An antibody Fv against N-acetylmuramoyl-L-alanine amidase

The starting design is an antibody Fv that sits with both chains on a loop-rich face of its target, N-acetylmuramoyl-L-alanine amidase. All structures and binding outcomes here are computational estimates, and none has been measured.

Target: MRPIKELIWHCTATPEGREVSVATIRQWHKERGWSDIGYHKVVHLDGTVEDGRPEATVGAHTSGHNTGTIGYVYVGGCDAKMNPKDTRTDAQKKAMLALTRQAIAKYGLKKVSGHNQYAAKACPSFDVRKDPIGNLV

Starting design: VH: QVQLVQSGAEVKKPGSSVKVSCKASGYTFTDYAYEWVRQAPGQGLEWMGIIFPIIGIIDYNQRFKGRVTITADESTSTAYMELSSLRSEDTAVYYCARSEPLFGNYLDLWGQGTLVTVSS VL: DIVMTQTPLSLSVTPGQPASISCRSSQSLNDEFGINALHWYLQKPGQSPQLLIYEVSKRFSGVPDRFSGSGSGTDFTLKISRVEAEDVGVYYCMQGDELPYTFGQGTKLEIK

Here is the predicted structure of the unmutated complex.
């Protein structure tokens, strides 16, 4: 089992209310030349969680920070005009909190962060540092 | 017209602070992120930090280690950069620039630059 | 930090002749969408930098087609097929893949 010390949260950068399947994300990433979906878990609009890439395998979600991390994504992150927005549903917020606690317990995480802490991107369209999920460790 | 207009040149003493403004016009301010880049005389470009006004996220180049503060005022469509504890090596032209916040990380519009001179 | 290394640092070109500028990154430049976050800027004498090429090979609005970009991974190139007098200035590559964003040292292009 590879060492995992950090969870990094992402959004799909898709319009509020538009659902996206794991299969669709996997296809998008394969079309871009990746062998598999880059995220390890996907949180759907209704709070349902699906697995992406196996967590034992290094992801492809944050340049320079894939080793030693897991990348979870929630569906959303934009308004209808494709501007950044925290579009998390109440079900997603509950699921994301639960997943974060589970990952901390499973791996002994030292850090929970958002993609925008490592890249000049709005993803995950909220500041994890100021959210309950970013302050559990 | 679409532009970023910066405040005028400043002469500062070591140990003081400077606050540079960057006013956006001709488009919706919150549709973009705002980044600050400086250029010392005869030198290259150095990235300082970014603000995403629409979601209130700010990130800094850790090289400046708490000396830089970036803010935005949506009501005036203006971004600000403040550099404290000025040293002579902070003498530079300070640029603001904008970037598309979702997929773009390139600076497609730049302000005219603000010369800050730090001398005793 | 990702180090961006440009070569050459200075270049004198006869008008009408081609020019080529190399940029190398200390690590591969890819984001989760497969985009190489490598961009080129020109700073003409006395002016602010201006975007020329974004995402390796895409010309920004108003940039003449004599400018082209190529490369992938760690090695990138800017080419000018026929240098004109208005092309003088300093060319910078920039990586936008990982914070802090970093620039190459610059390549000064002059007409001889």

Binder residues carry H: or L: for the heavy or light chain, and target residues have no prefix. Numbering is sequential along each chain.

CDR-H2 lays hydrophobic side chains around Pro84, Ala122 and Phe126, while H:Asp59 pairs with Arg129. CDR-H3 reaches Ala13, Cys78 and Met82, and CDR-L3 runs along Tyr118 to Ala120. In CDR-L1, L:Asp31 and L:Glu32 form salt bridges with Lys121. Each variant is built on the incumbent, the best design so far, and compared with it.

Variant 1. With H:D59L, L:D97S and L:L99W, predicted affinity is lower. In the incumbent, H:Asp59 bridges to Arg129, L:Asp97 hydrogen-bonds to Ser63, and L:Leu99 lies against Tyr118, Ala119 and Ala120. The variant cannot be placed reliably, so its contacts are unknown, although leucine cannot form the salt bridge.

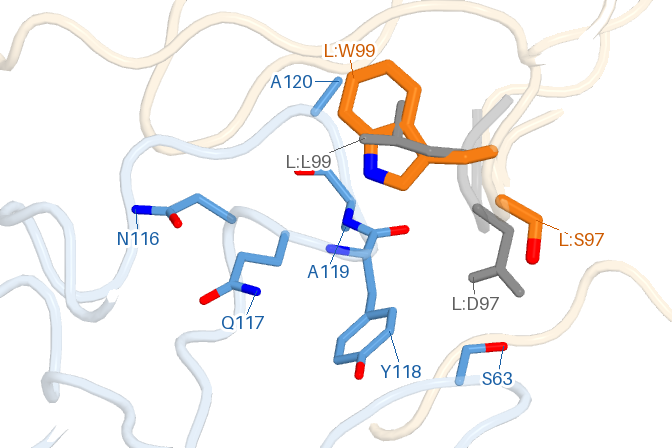
L:L99W and L:D97S near Ser63 and Tyr118 to Ala120, with old side chains gray, new ones orange and target residues blue. These views use one predicted model apiece and draw its polar contacts as dashes; only those that persist from model to model count as bonds in the text.

Variant 2. The combination H:I54E, H:D59Y and L:D97S ranks far lower. It puts a charge where H:Ile54 rests on Asn83 and Pro84, and again removes the aspartates facing Arg129 and Ser63. Any of these changes could be costly, but no dependable pose emerges to show how.

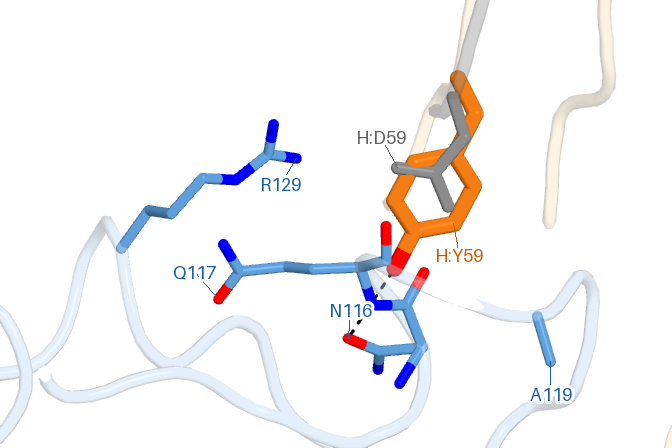
H:D59Y beside Asn116, Gln117, Ala119 and Arg129.

Variant 3. L:F33D alone improves the modelled interface greatly, giving a new incumbent. The phenylalanine leans on Arg32 and makes a backbone hydrogen bond to it, whereas the aspartate forms salt bridges with Arg32 and Lys121. Neighbouring L:Glu32 gains contacts with Arg32, Ser63 and His115, while L:Asn30 loses its bond to Ser63. This basic patch appears to suit a carboxylate much better than an aromatic ring.

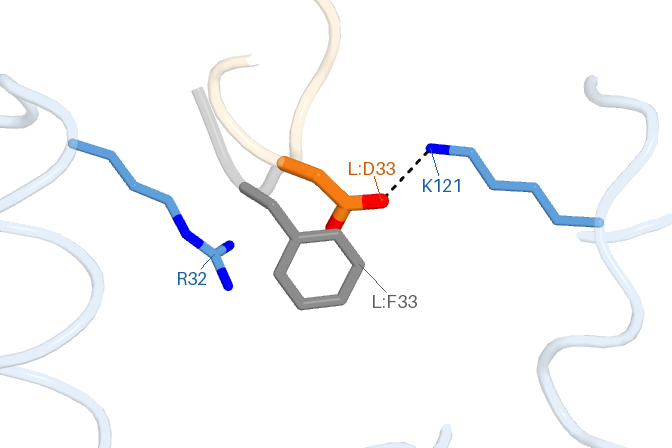
L:F33D with Arg32 and Lys121.

Variant 4. Together, H:F52M, H:F103W and H:G104L are predicted to be very damaging. Methionine covers the same Ala120 to Ala122 stretch as the phenylalanine, tryptophan firms up a marginal contact with Ala13, and leucine finds no stable partner. Elsewhere, H:Ile57 loses Phe126 and H:Pro101 loses Pro84. Added bulk or loss of the flexible glycine may shift the loops, but the mutations cannot be separated.

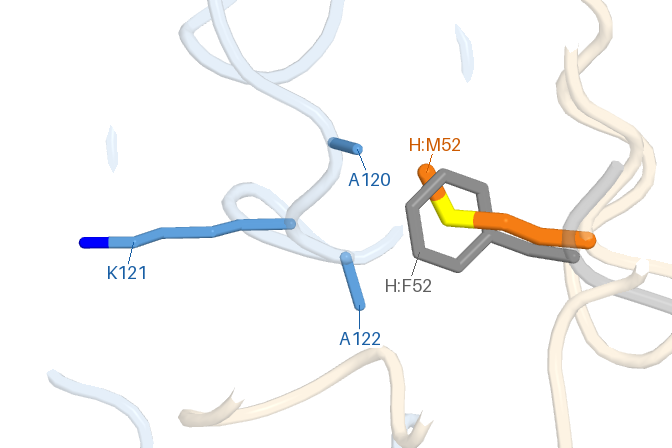
H:F52M against Ala120, Lys121 and Ala122.

Variant 5. The pair H:N105T and L:N30L ranks higher, and both mutations are carried forward. L:Leu30 packs against Trp34, which the asparagine only grazes. H:Thr105 just reaches Lys121 from a position that previously lacked a consistent contact. A nonpolar side chain against the indole is a plausible source of the gain, though neither mutation is tested alone.

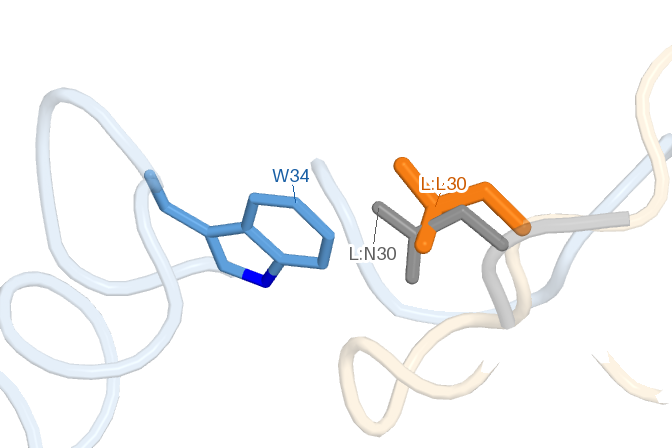
L:N30L next to Trp34.

Variant 6. With H:P101Y, predicted affinity is far lower. Tyrosine keeps both the proline's packing on Pro84 and its main-chain hydrogen bond with Ala122, so the contacts do not explain the drop. Proline may help hold CDR-H3 in shape.

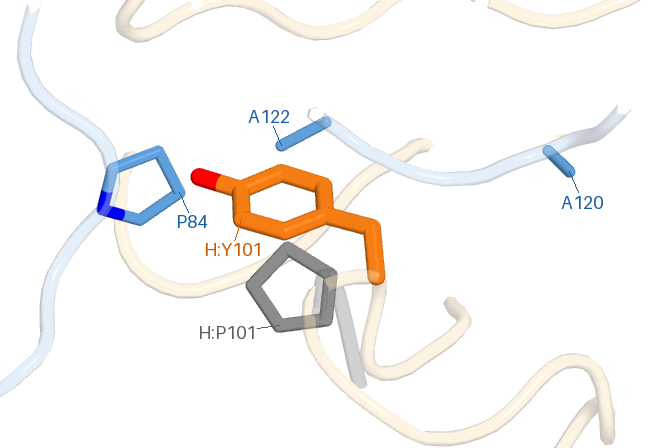
H:P101Y among Pro84, Ala120 and Ala122.

Variant 7. The modelled interface deteriorates with L:E32T and L:G34F. Threonine still touches His61 and Thr62, but lacks the glutamate's salt bridge to Lys121 and its hydrogen bonds to Arg32, Ser63 and His115. Phenylalanine spreads over Arg32, Gly33 and Trp34, a stretch the glycine hardly reaches, while L:Leu30 loses Trp34 and L:Asp33 loses its backbone bond to Arg32. The added packing apparently does not cover these losses.

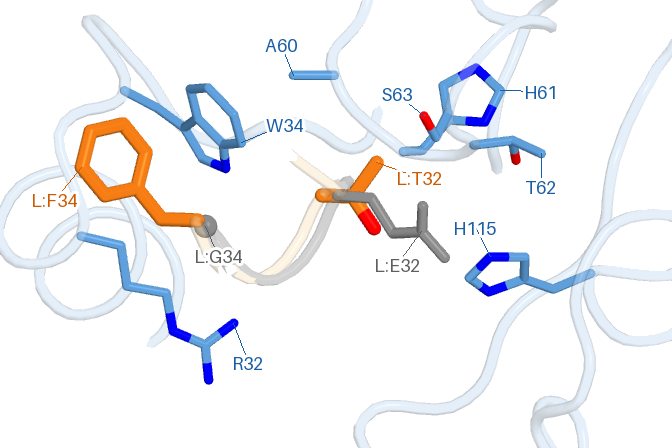
L:E32T and L:G34F with Arg32, Trp34, His61, Thr62, Ser63 and His115.

Variant 8. H:L102W with L:D33E ranks lower. The leucine sits on Cys78, Met82 and Pro84. Tryptophan extends to Cys11, Ala13, Ala122 and Cys123 and hydrogen-bonds to the Met82 backbone, but H:Phe103 loses Ala13. Glutamate reproduces the aspartate's interactions. Crowding in CDR-H3 or the cost of ordering a longer acidic side chain could be responsible.

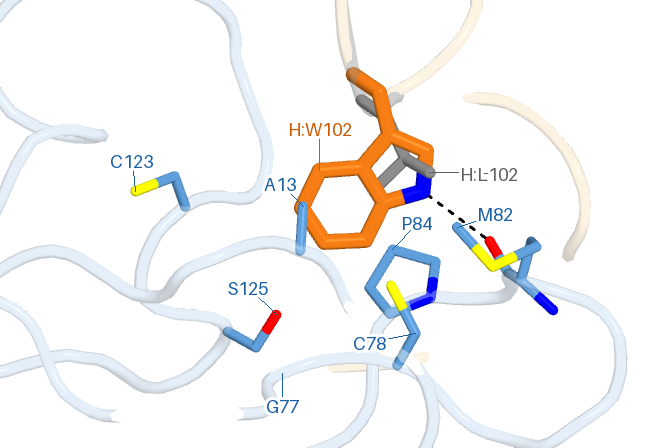
H:L102W near Ala13, Cys78, Met82, Pro84 and Cys123.

Variant 9. Introducing H:F103D and L:L99Y is predicted to be damaging. Tyrosine retains the leucine's contacts, adding packing on Gln117 and hydrogen bonds to the backbone of Ala119 and Ala120. Aspartate gives up the phenylalanine's contact with Ala13 and only brushes Lys121, while H:Asp31 loses its bond to Asn83. An acid near the lysine probably offers little unless it can pair with it.

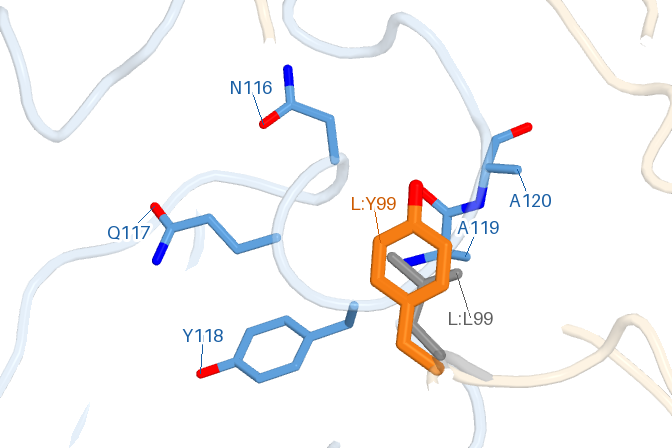
L:L99Y along Asn116 to Ala120.

Variant 10. The design carrying H:I55Y, H:I57V and L:G34L ranks far lower. In the incumbent, H:Ile55 fits among Pro84, Ala122 and Ser125, H:Ile57 meets Asn116, Phe126 and Asp127, and L:Gly34 skims Arg32 and Trp34. Tyrosine may be too large for its site, but the variant's placement is too uncertain to say.

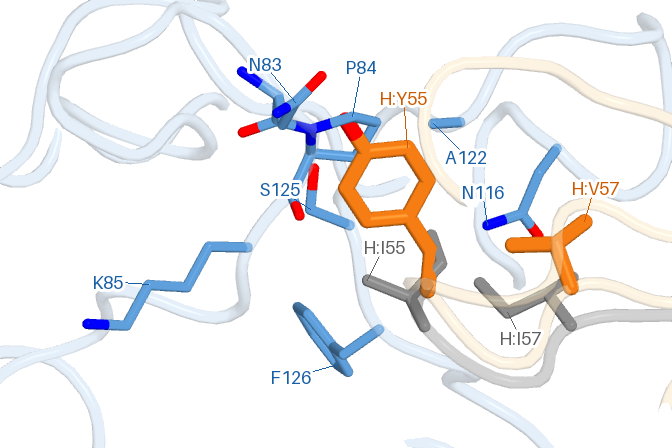
H:I55Y and H:I57V, overlaid on the incumbent's pose, near Pro84, Asn116, Ala122, Ser125 and Phe126.

Variant 11. For H:I57V, H:I58T and L:Y101P, predicted affinity is higher, and this becomes the incumbent. Valine keeps the isoleucine's partners, and threonine preserves the backbone hydrogen bond to Arg129. Proline gives up the tyrosine's packing and hydrogen bond at Ala120, while L:Glu98 gains contact with Ser63. These contacts do not clearly account for the gain. The result does suggest that H:I57V is not the main problem in variant 10.

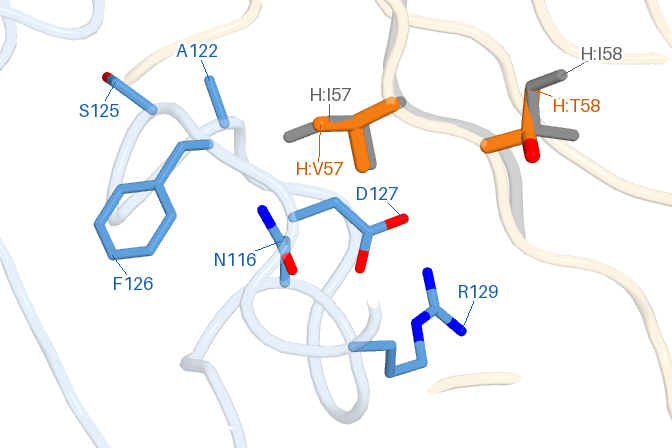
H:I57V and H:I58T with Asn116, Phe126, Asp127 and Arg129.

Variant 12. With H:V57L, H:T58W and L:E32S, the modelled interface deteriorates sharply. Leucine loses the valine's contact with Phe126, tryptophan loses the backbone bond to Arg129, and H:Ile50 comes off Ala120. Serine hydrogen-bonds to the His61 backbone but does not replace the glutamate's links to Ser63, His115 and Lys121. The cost may well be shared between the chains.

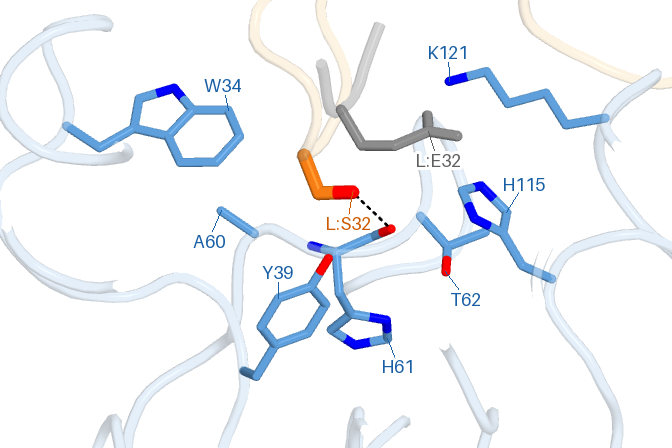
L:E32S near His61, Thr62, His115 and Lys121.

Variant 13. The single mutation L:D33R lowers predicted affinity. The salt bridges to Arg32 and Lys121 disappear, and a positive charge now sits close to Lys121. L:Glu32 also loses Thr62 and Ser63, though it gains a backbone bond to Trp34. Together with variant 3, this argues for charge complementarity at this position.

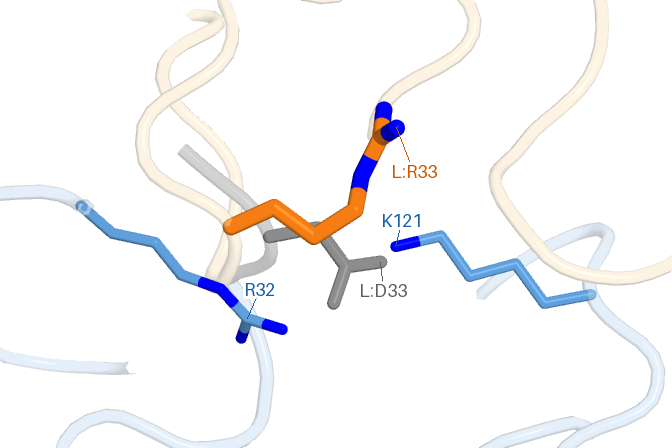
L:D33R with Arg32 and Lys121.

Variant 14. Combining H:F52Y, H:I55V and H:V57F is predicted to be severely damaging. Tyrosine keeps the phenylalanine's packing and adds a hydrogen bond to the Lys121 backbone. However, the shorter H:Val55 loses Lys85 and Ala122, and H:Phe57 exchanges Phe126 for Arg129. H:Ile50 and H:Phe103 also lose their packing, which suggests that the heavy chain's fit depends closely on side-chain shape in CDR-H2.

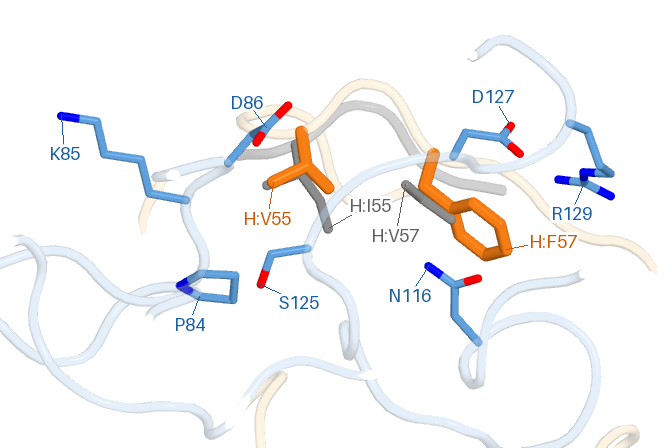
H:I55V and H:V57F near Pro84, Lys85, Asn116, Ser125, Asp127 and Arg129.

Variant 15. L:E32G plus L:G34Y ranks lower. Glycine leaves only glancing contacts in place of the glutamate's polar network, while tyrosine settles on Arg32 and Trp34. L:Glu98 gains a bond to Gly64, and H:Ile54 loses Asn83. As in variant 7, a nearby aromatic ring does not seem to compensate for removing L:Glu32.

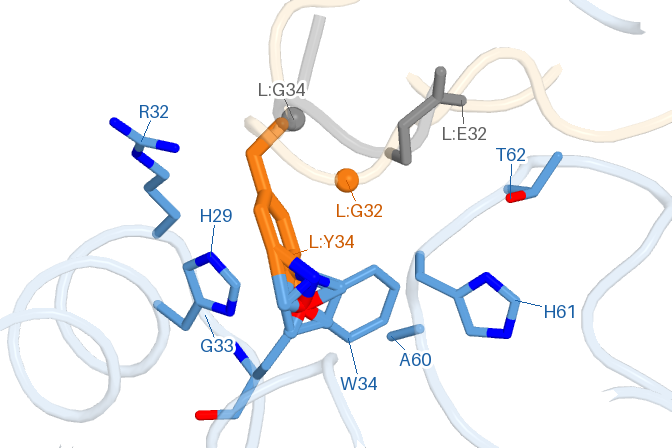
L:E32G and L:G34Y with His29, Arg32, Trp34, Ala60 and His61.

The best design overall is variant 11, which ranks far higher than the start and has a confidently modelled interface. It carries H:I57V, H:I58T, H:N105T, L:N30L, L:F33D and L:Y101P.

Final design: VH: QVQLVQSGAEVKKPGSSVKVSCKASGYTFTDYAYEWVRQAPGQGLEWMGIIFPIIGVTDYNQRFKGRVTITADESTSTAYMELSSLRSEDTAVYYCARSEPLFGTYLDLWGQGTLVTVSS VL: DIVMTQTPLSLSVTPGQPASISCRSSQSLLDEDGINALHWYLQKPGQSPQLLIYEVSKRFSGVPDRFSGSGSGTDFTLKISRVEAEDVGVYYCMQGDELPPTFGQGTKLEIK

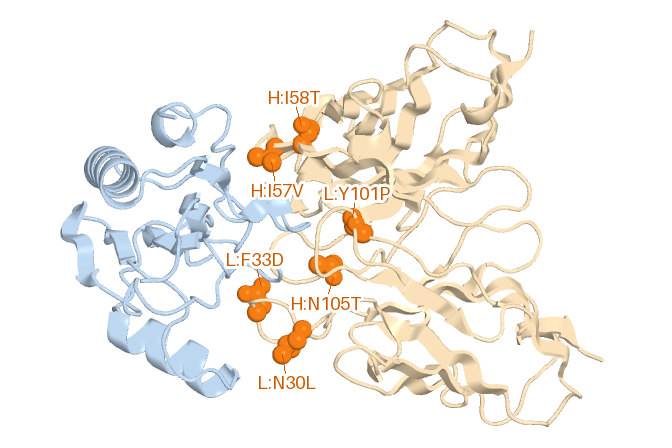
The final complex, with the target pale blue, the binder pale orange and side chains that differ from the start as orange spheres.

Against this target, the predictions most clearly favor an acidic CDR-L1. L:Asp31, L:Glu32 and L:Asp33 all pair with Lys121, L:Asp33 also pairs with Arg32, and L:Glu32 reaches Ser63 and His115. They also favor keeping H:Asp59 opposite Arg129 and L:Asp97 opposite Ser63, although that evidence comes only from combined mutations.

Elsewhere they favor closely fitted hydrophobic side chains: H:Phe52, H:Ile54 and H:Ile55 around Pro84 and Ala122, a compact, beta-branched H:Val57 on Phe126, H:Leu102 on Cys78 and Met82, and H:Phe103 on Ala13. H:Pro101 and L:Leu99 add main-chain hydrogen bonds to Ala122 and Tyr118. The role of L:Leu30 is less certain, since its packing on Trp34 is not among the final model's contacts.

The predictions disfavor arginine or phenylalanine in place of L:Asp33, and tyrosine in place of H:Pro101. Combinations that shorten L:Glu32 or put bulkier aromatics into CDR-H2 or CDR-H3 also rank lower, even when the new ring touches more of the target.